The starting design was a nanobody of 116 residues, modelled against a largely helical face of an HPr domain-containing protein from Cupriavidus.

The target sequence, possibly a single domain of that protein: MSSPHGLQGRRATRLTTTASQFECNIQLSSNDCAADAKNVSEVMRLSARAGLRLRIQASGPDESVALRVICALLTD

The starting nanobody: QLQLVESGGGLVQAGGSLRLSCTASGSTYGMGWFRQGPGKEREFVAYIENPDGDLYYADSVKGRFTISRDNAKNTLYLQMNSLKSEDTAVYYCAADRDPGDIIAVWGKGTRVTVSS

Structure prediction before any mutation:
């Protein structure tokens, strides 16, 4: 993950909206902080508290596609 | 080095249809479409896994857009029907090289304008 600053404002809303389209659970984490990627408040709080590296975990029927799509949004 | 070239963009009236193509210069695993509208962030549109993989669509395009691919031609298609002004964007083709890869290759995009 190249930029934690990209999770603020409109990018946080876009990420959350995209994540909500997948059935799987999607979690973002950095240091000791974690957020449900489908919850904009948690995503924005993570961005304000987190370090520079993000870990993405997806678990469910569409986890592989979800991971690829979410990573693509975060790296741009 | 893998390259993706999009084509088929243009100006179309609302309610109309348009078909986008993306030709890959080599083997790909999964391919998809993303778009970026004026003043907006890039968003997911559709994705198809290789070889007989599942199809995935953003909620905003379900029922209107159809993704498909011709593996013999290394070409990805996006059939866009019932177009709305909200669909105006630069459409980008994206691809993975293998199952363990993250989406790593992007095209330059093709412009779609939907007028009312």
């Amino acid at each position: 993950m190249s930029s934690p600053h990209g999770l603020q404002g409109r990018r946080a809303t876009r990420l959350t909206t995209t994540a909500s389209q997948f059935e799987c659970n999607i979690q973002l984490s950095s240091n000791d902080c974690a957020a449900d990627a489908k919850n904009v408040s948690e995503v924005m709080r993570l961005s304000a508290r987190a370090g520079l590296r993000l870990r993405i975990q997806a678990s469910g029927p569409d986890e592989s596609v979800a991971l690829r799509v979410i990573c693509a949004l975060l790296t741009d | 080095q893998l390259q993706l070239v999009e084509s088929g963009g243009g100006l179309v009236q609302a309610g109309g249809s348009l078909r986008l193509s993306c030709t890959a210069s080599g083997s790909t695993y999964g391919m998809g479409w993303f778009r970026q509208g004026p003043g907006k962030e890039r968003e997911f549109v559709a994705y198809i896994e290789n070889p007989d993989g599942d199809l995935y669509y953003a909620d905003s395009v379900k029922g209107r857009f159809t993704i498909s691919r011709d593996n013999a031609k290394n070409t990805l298609y996006l059939q866009m029907n019932s177009l709305k002004s909200e669909d105006t964007a630069v459409y980008y083709c994206a691809a993975d090289r293998d199952p363990g890869d993250i989406i790593a290759v992007w095209g330059k995009g093709t412009r779609v304008t939907v007028s009312s």

All structures and outcomes here were predicted by a model, and none was checked in the laboratory. Numbering runs sequentially along each chain, without an antibody scheme.

The nanobody sat side-on. Its F34, F44 and W106 covered a hydrophobic patch formed by the target's V69, A72 and L73, while its Y47, E49 and Y56 met target V65. Its Y29, Y47 and D96 gathered around target R68, and its R42 formed a salt bridge with target D76.

The first step, Y47Q, made the nanobody far less likely to bind, by the model. The tyrosine had lain against target V65 and R68, and glutamine probably could not supply the same broad surface. The variant had no reliable placement in which to examine new contacts.

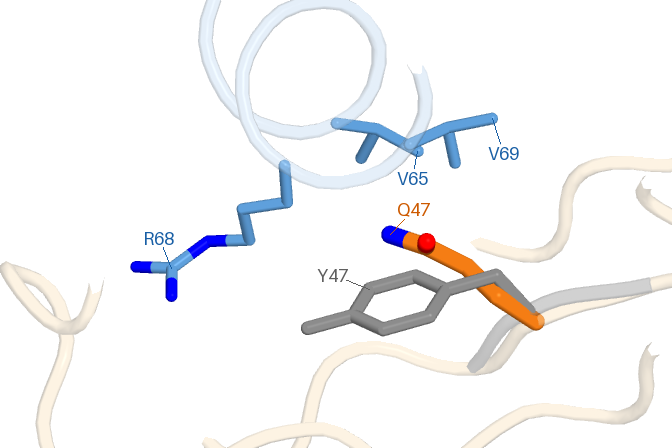
Y47Q is overlaid on the earlier pose near target V65, R68 and V69, with the old side chain gray, the new one orange and target residues blue. These views use one predicted model apiece and draw its polar contacts as dashes; a bond that most other predictions lack is treated as absent in the text.

With Y47E and E49H together, predicted binding became less likely. Both original residues had touched target V65, and the new pose was uncertain. Even an acid near target R68 did not rescue the pair, though neither replacement could be blamed separately.

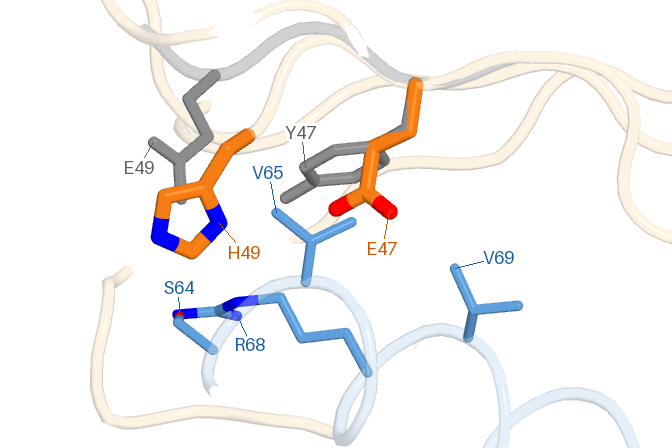
Y47E and E49H are laid onto the earlier pose beside target S64, V65, R68 and V69.

D96Q lowered the modelled chance of binding. The aspartate, in the third binding loop (CDR3), had formed a salt bridge with target R68. Neutral glutamine could not match that attraction, which may be why no dependable pose emerged.

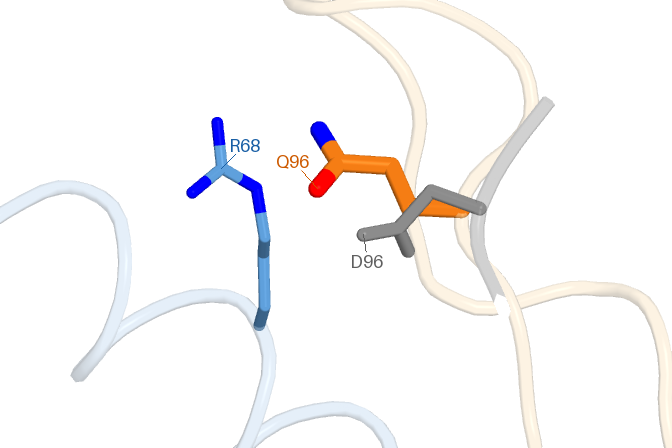
D96Q is shown with target R68.

Next came Y47K with G100A, a design the model found far less likely to bind and could not place securely. The glycine had only grazed target R68. Lysine removed the ring and would have brought positive charge near that arginine, a plausible cause that this step did not isolate.

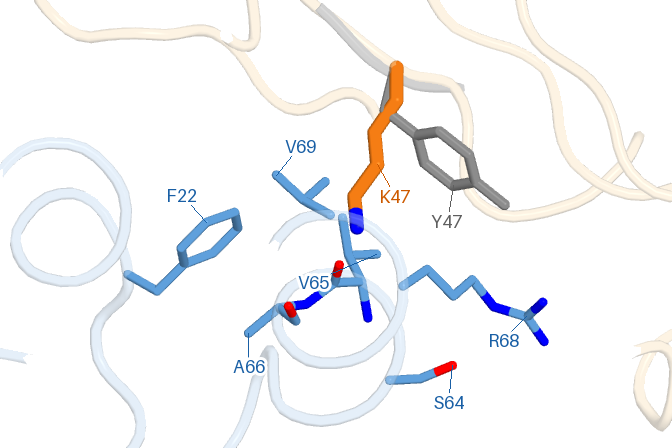
Y47K is superimposed on the earlier pose near target F22, V65, R68 and V69.

G100N left the predicted likelihood of binding about the same. Asparagine, like glycine, only brushed target R68, suggesting that this CDR3 position lay at the interface's edge.

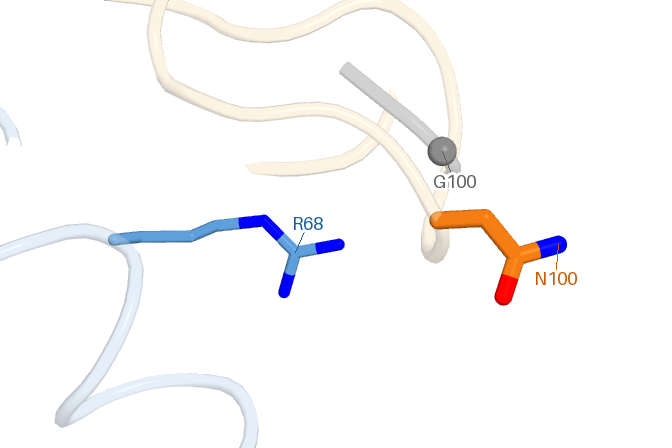
G100N appears beside target R68.

Pairing Y29D with I102L also gave a design about as likely to bind, by the model. In the first binding loop, position 29 traded packing against target R68 for a salt bridge. Leucine kept the isoleucine's contact with target C71 and reached R68 too, but these new contacts brought no net gain.

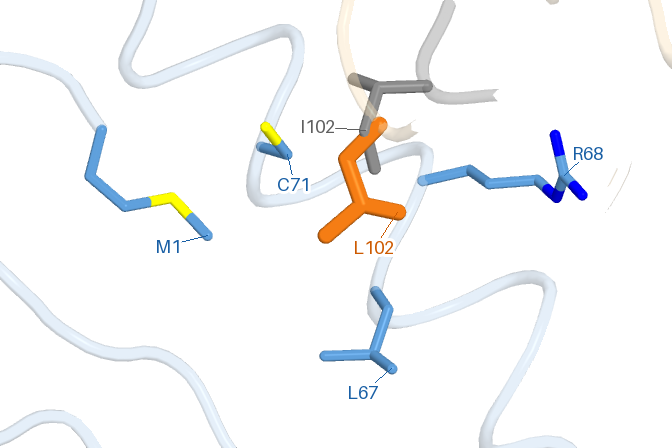
I102L is drawn with target M1, L67, R68 and C71.

Y56L with D98T made no real difference to the computed chance of binding. Leucine held on to target F22 but gave up the tyrosine's contacts with target D62 and V65. The nanobody's Y57 gained a backbone hydrogen bond to target Q21, perhaps in compensation, while position 98 still only skimmed target R68.

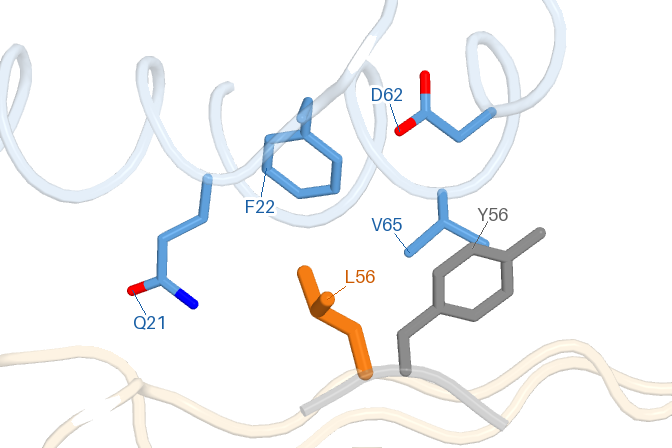
Y56L is shown among target Q21, F22, D62 and V65.

After I102D, the model judged binding less likely. The CDR3 isoleucine had rested on target C71, and the variant lacked a trustworthy pose. Since leucine had been tolerated, the cost of burying a charge was a reasonable explanation. The starting design remained the running best.

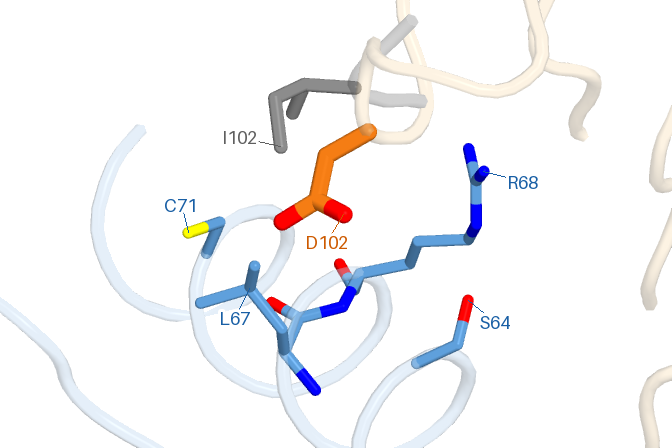
I102D is overlaid on the earlier pose with target S64, L67, R68 and C71.

D54R and A104I together made the design more likely to bind, by the model, and both were carried forward in a new running best. Neither original residue had touched the target consistently. Now the arginine, in the second binding loop, hydrogen-bonded to the backbone of target P61, and the isoleucine extended the hydrophobic cover over target A72. Either or both could have helped.

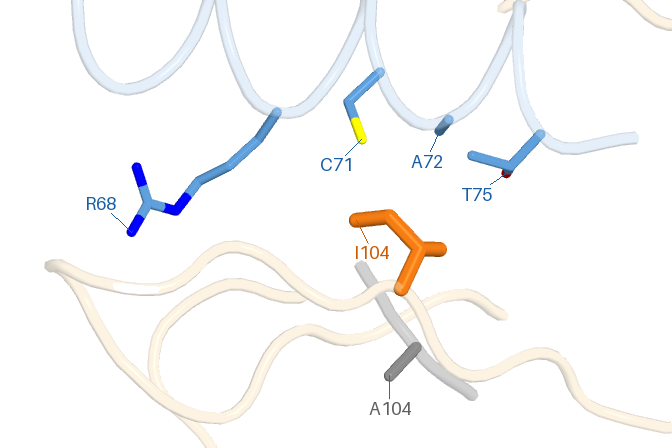
A104I is drawn beside target R68, C71, A72 and T75.

On that background, G100D with I102V left predicted binding about as likely as before. Position 100 stayed at the fringe of target R68 despite its new charge. Valine preserved the contacts that isoleucine by then made with target L67, R68 and C71, so a smaller aliphatic group seemed sufficient.

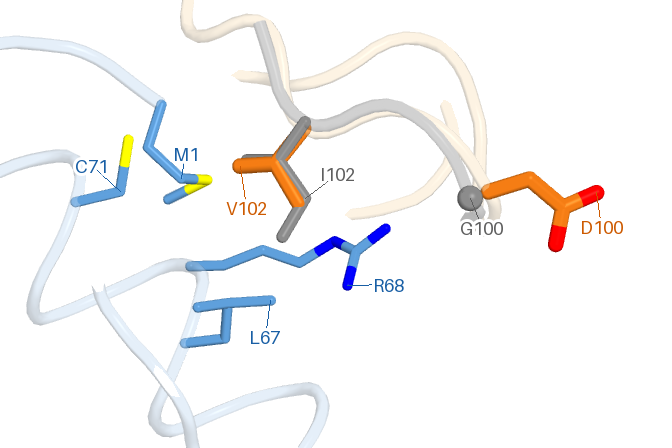
I102V and G100D appear with target M1, L67, R68 and C71.

D96L made binding far less likely in the model. Leucine could not form the aspartate's salt bridge to target R68, and the complex had no convincing arrangement. Alongside the glutamine result, this pointed to a need for negative charge.

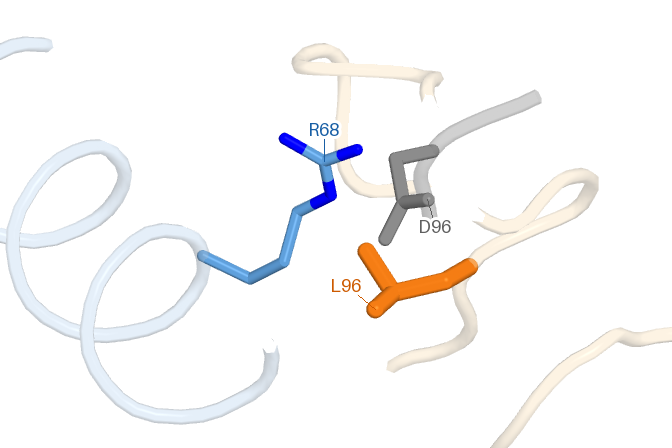
D96L is shown next to target R68.

Y56M raised the predicted likelihood of binding and joined the running best. Methionine kept the contact with target F22 while releasing target D62 and V65. Elsewhere, the nanobody's R42 recovered its salt bridge to target D76, and its E49 settled against target S64. Its Y47 left target V65, and its R54 lost the bond to target P61. Leucine had kept the same local contact in an earlier pair without benefit, so the gain may have come from this wider resettling.

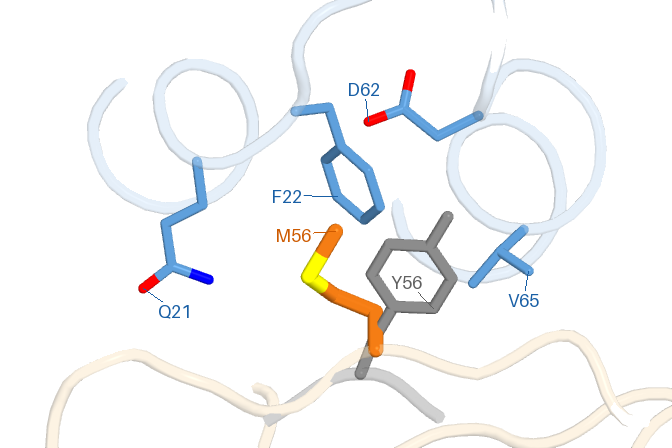
Y56M is drawn among target Q21, F22, D62 and V65.

Combining I102Y with I104G left the design far less likely to bind, according to the model. Tyrosine retained target C71 but lost target L67 and R68, while glycine surrendered the packing on target C71 and A72. Contacts with target V69 thinned and the salt bridge to target D76 broke, despite gains at target V65. The aliphatic pair apparently helped seat CDR3, though their shares could not be separated.

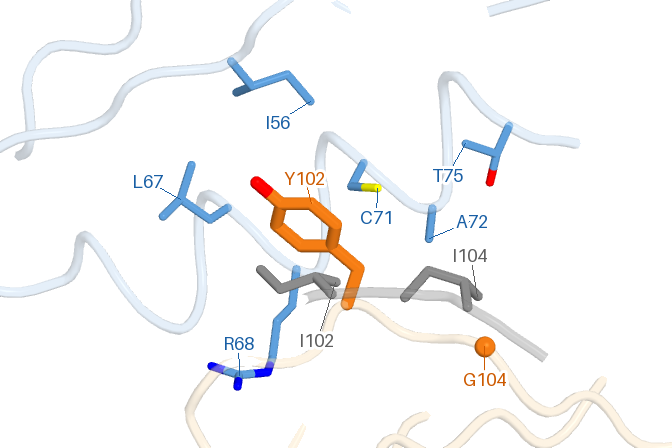
I102Y and I104G are shown with target L67, R68, C71 and A72.

With L55I, the computed chance of binding fell. Leucine had scarcely reached target V65, and isoleucine made no lasting contact, while the nanobody's R54 moved against target D62 and V65. These contacts did not explain the decline.

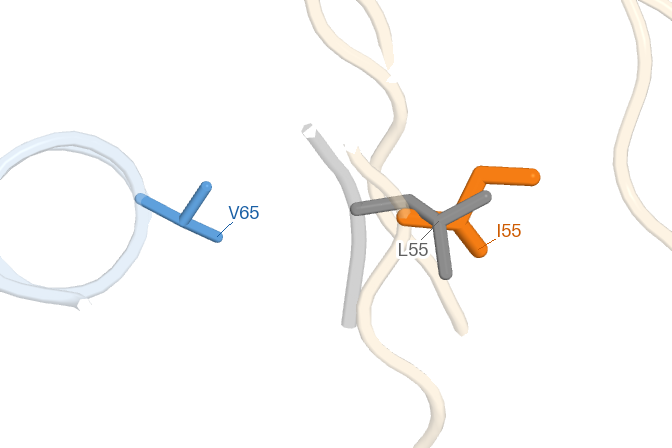
L55I appears with target V65.

The model rated Y47R less likely to bind than the running best. Tyrosine had covered target R68 and V69. Arginine kept only the R68 contact, bringing like charges close together, and the salt bridge to target D76 disappeared. Repulsion probably contributed, but loss of the aromatic ring was common to every replacement here.

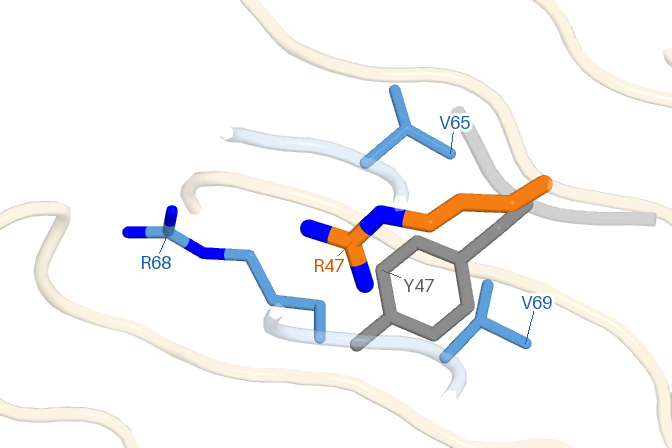
Y47R is drawn beside target V65, R68 and V69.

E49P sharply reduced the modelled likelihood of binding. The glutamate had lain along the helix, hydrogen-bonding to target S64 and forming a salt bridge with target R68. Proline touched only target V65. The missing polar interactions were a likely cause, perhaps along with backbone strain.

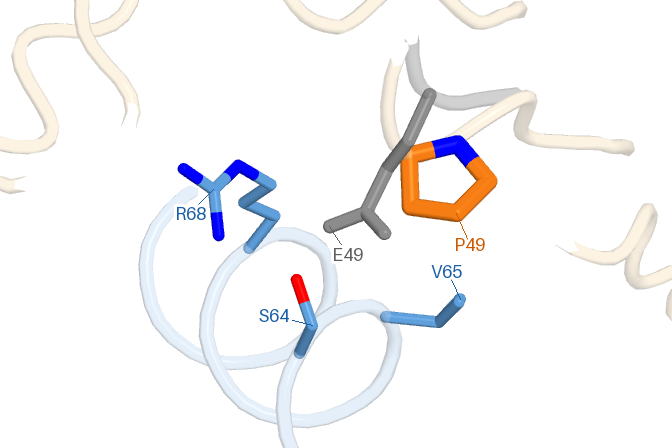
E49P is shown with target S64, V65 and R68.

M56P with I104R gave a design predicted to be far less likely to bind, with no reliable pose. Methionine had met target F22, and isoleucine target C71 and A72. Proline might have distorted the backbone, or arginine might have been ill suited to that nonpolar patch.

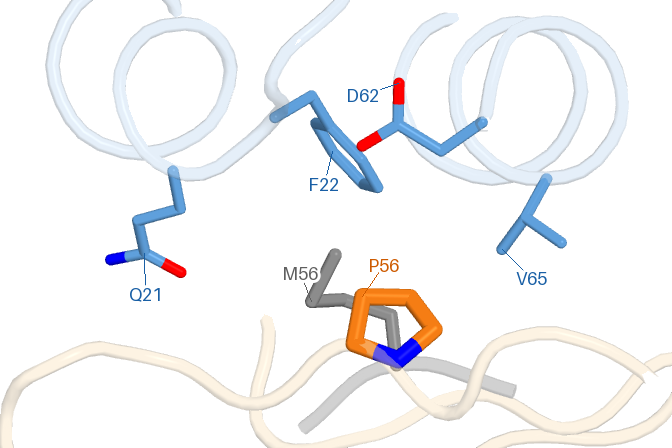
M56P appears among target Q21, F22, D62 and V65.

D96E made binding far less likely, by the model. Glutamate preserved the aspartate's salt bridge to target R68, but the nanobody's E49 lost its own bridge to that arginine and its packing on target S64. Charge alone therefore seemed insufficient: the longer side chain may have upset the geometry that let both acids share the arginine.

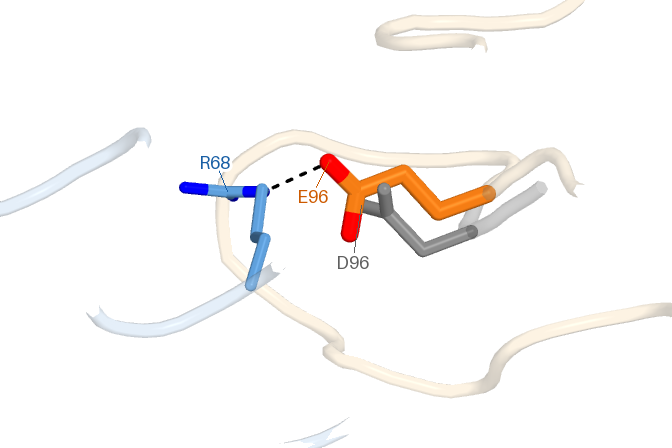
D96E is drawn next to target R68.

Y29D, this time alone, left the predicted chance of binding essentially unchanged and was not kept. Where tyrosine had leaned on target R68, aspartate hardly reached it. The nanobody's D98 and P99 lost backbone hydrogen bonds to that arginine, while its E49 gained one to the backbone of target V65, possibly offsetting the loss.

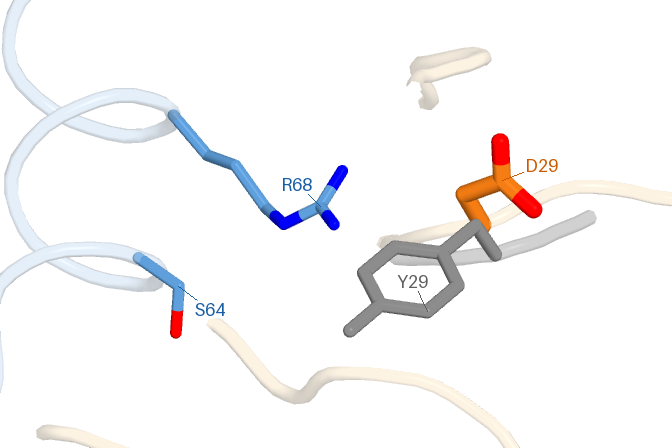
Y29D is shown beside target S64 and R68.

The best design overall carried D54R, Y56M and A104I. By the model, it was far more likely to bind than the starting nanobody, although confidence in its interface was only moderate.

Its sequence: QLQLVESGGGLVQAGGSLRLSCTASGSTYGMGWFRQGPGKEREFVAYIENPDGRLMYADSVKGRFTISRDNAKNTLYLQMNSLKSEDTAVYYCAADRDPGDIIIVWGKGTRVTVSS

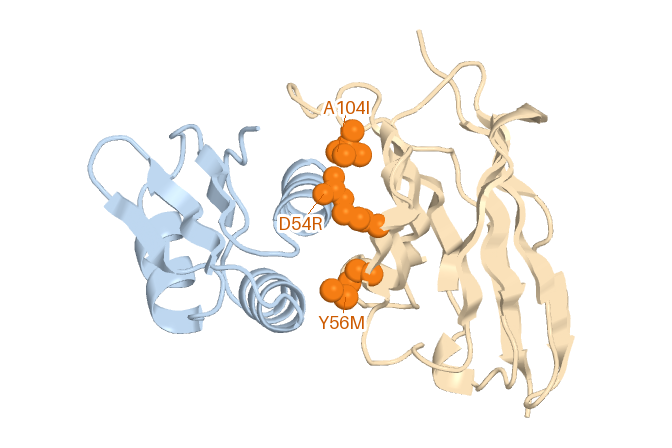
The whole final complex is shown with the target pale blue, the nanobody pale orange, and the side chains from D54R, Y56M and A104I as orange spheres.

Taken together, the predictions favored a binder organized around target R68, with a short acid at binder position 96, a glutamate at 49 and a tyrosine at 47. Along the same helix, they favored hydrophobic cover: the binder's F34, F44 and W106, which were never varied, an aliphatic residue at 102 and probably isoleucine at 104, which was only ever changed in pairs. Methionine at 56 suited target F22, and leucine was preferred to isoleucine at 55. The binder's R42 and E43 added salt bridges to target D76 and R14, while its positions 29 and 100 tolerated change. The things to avoid were losing the ring at 47, neutralizing or lengthening the acid at 96, placing proline at 49 and, less certainly, bringing charge or a very different size to the CDR3 residues over target C71 and A72.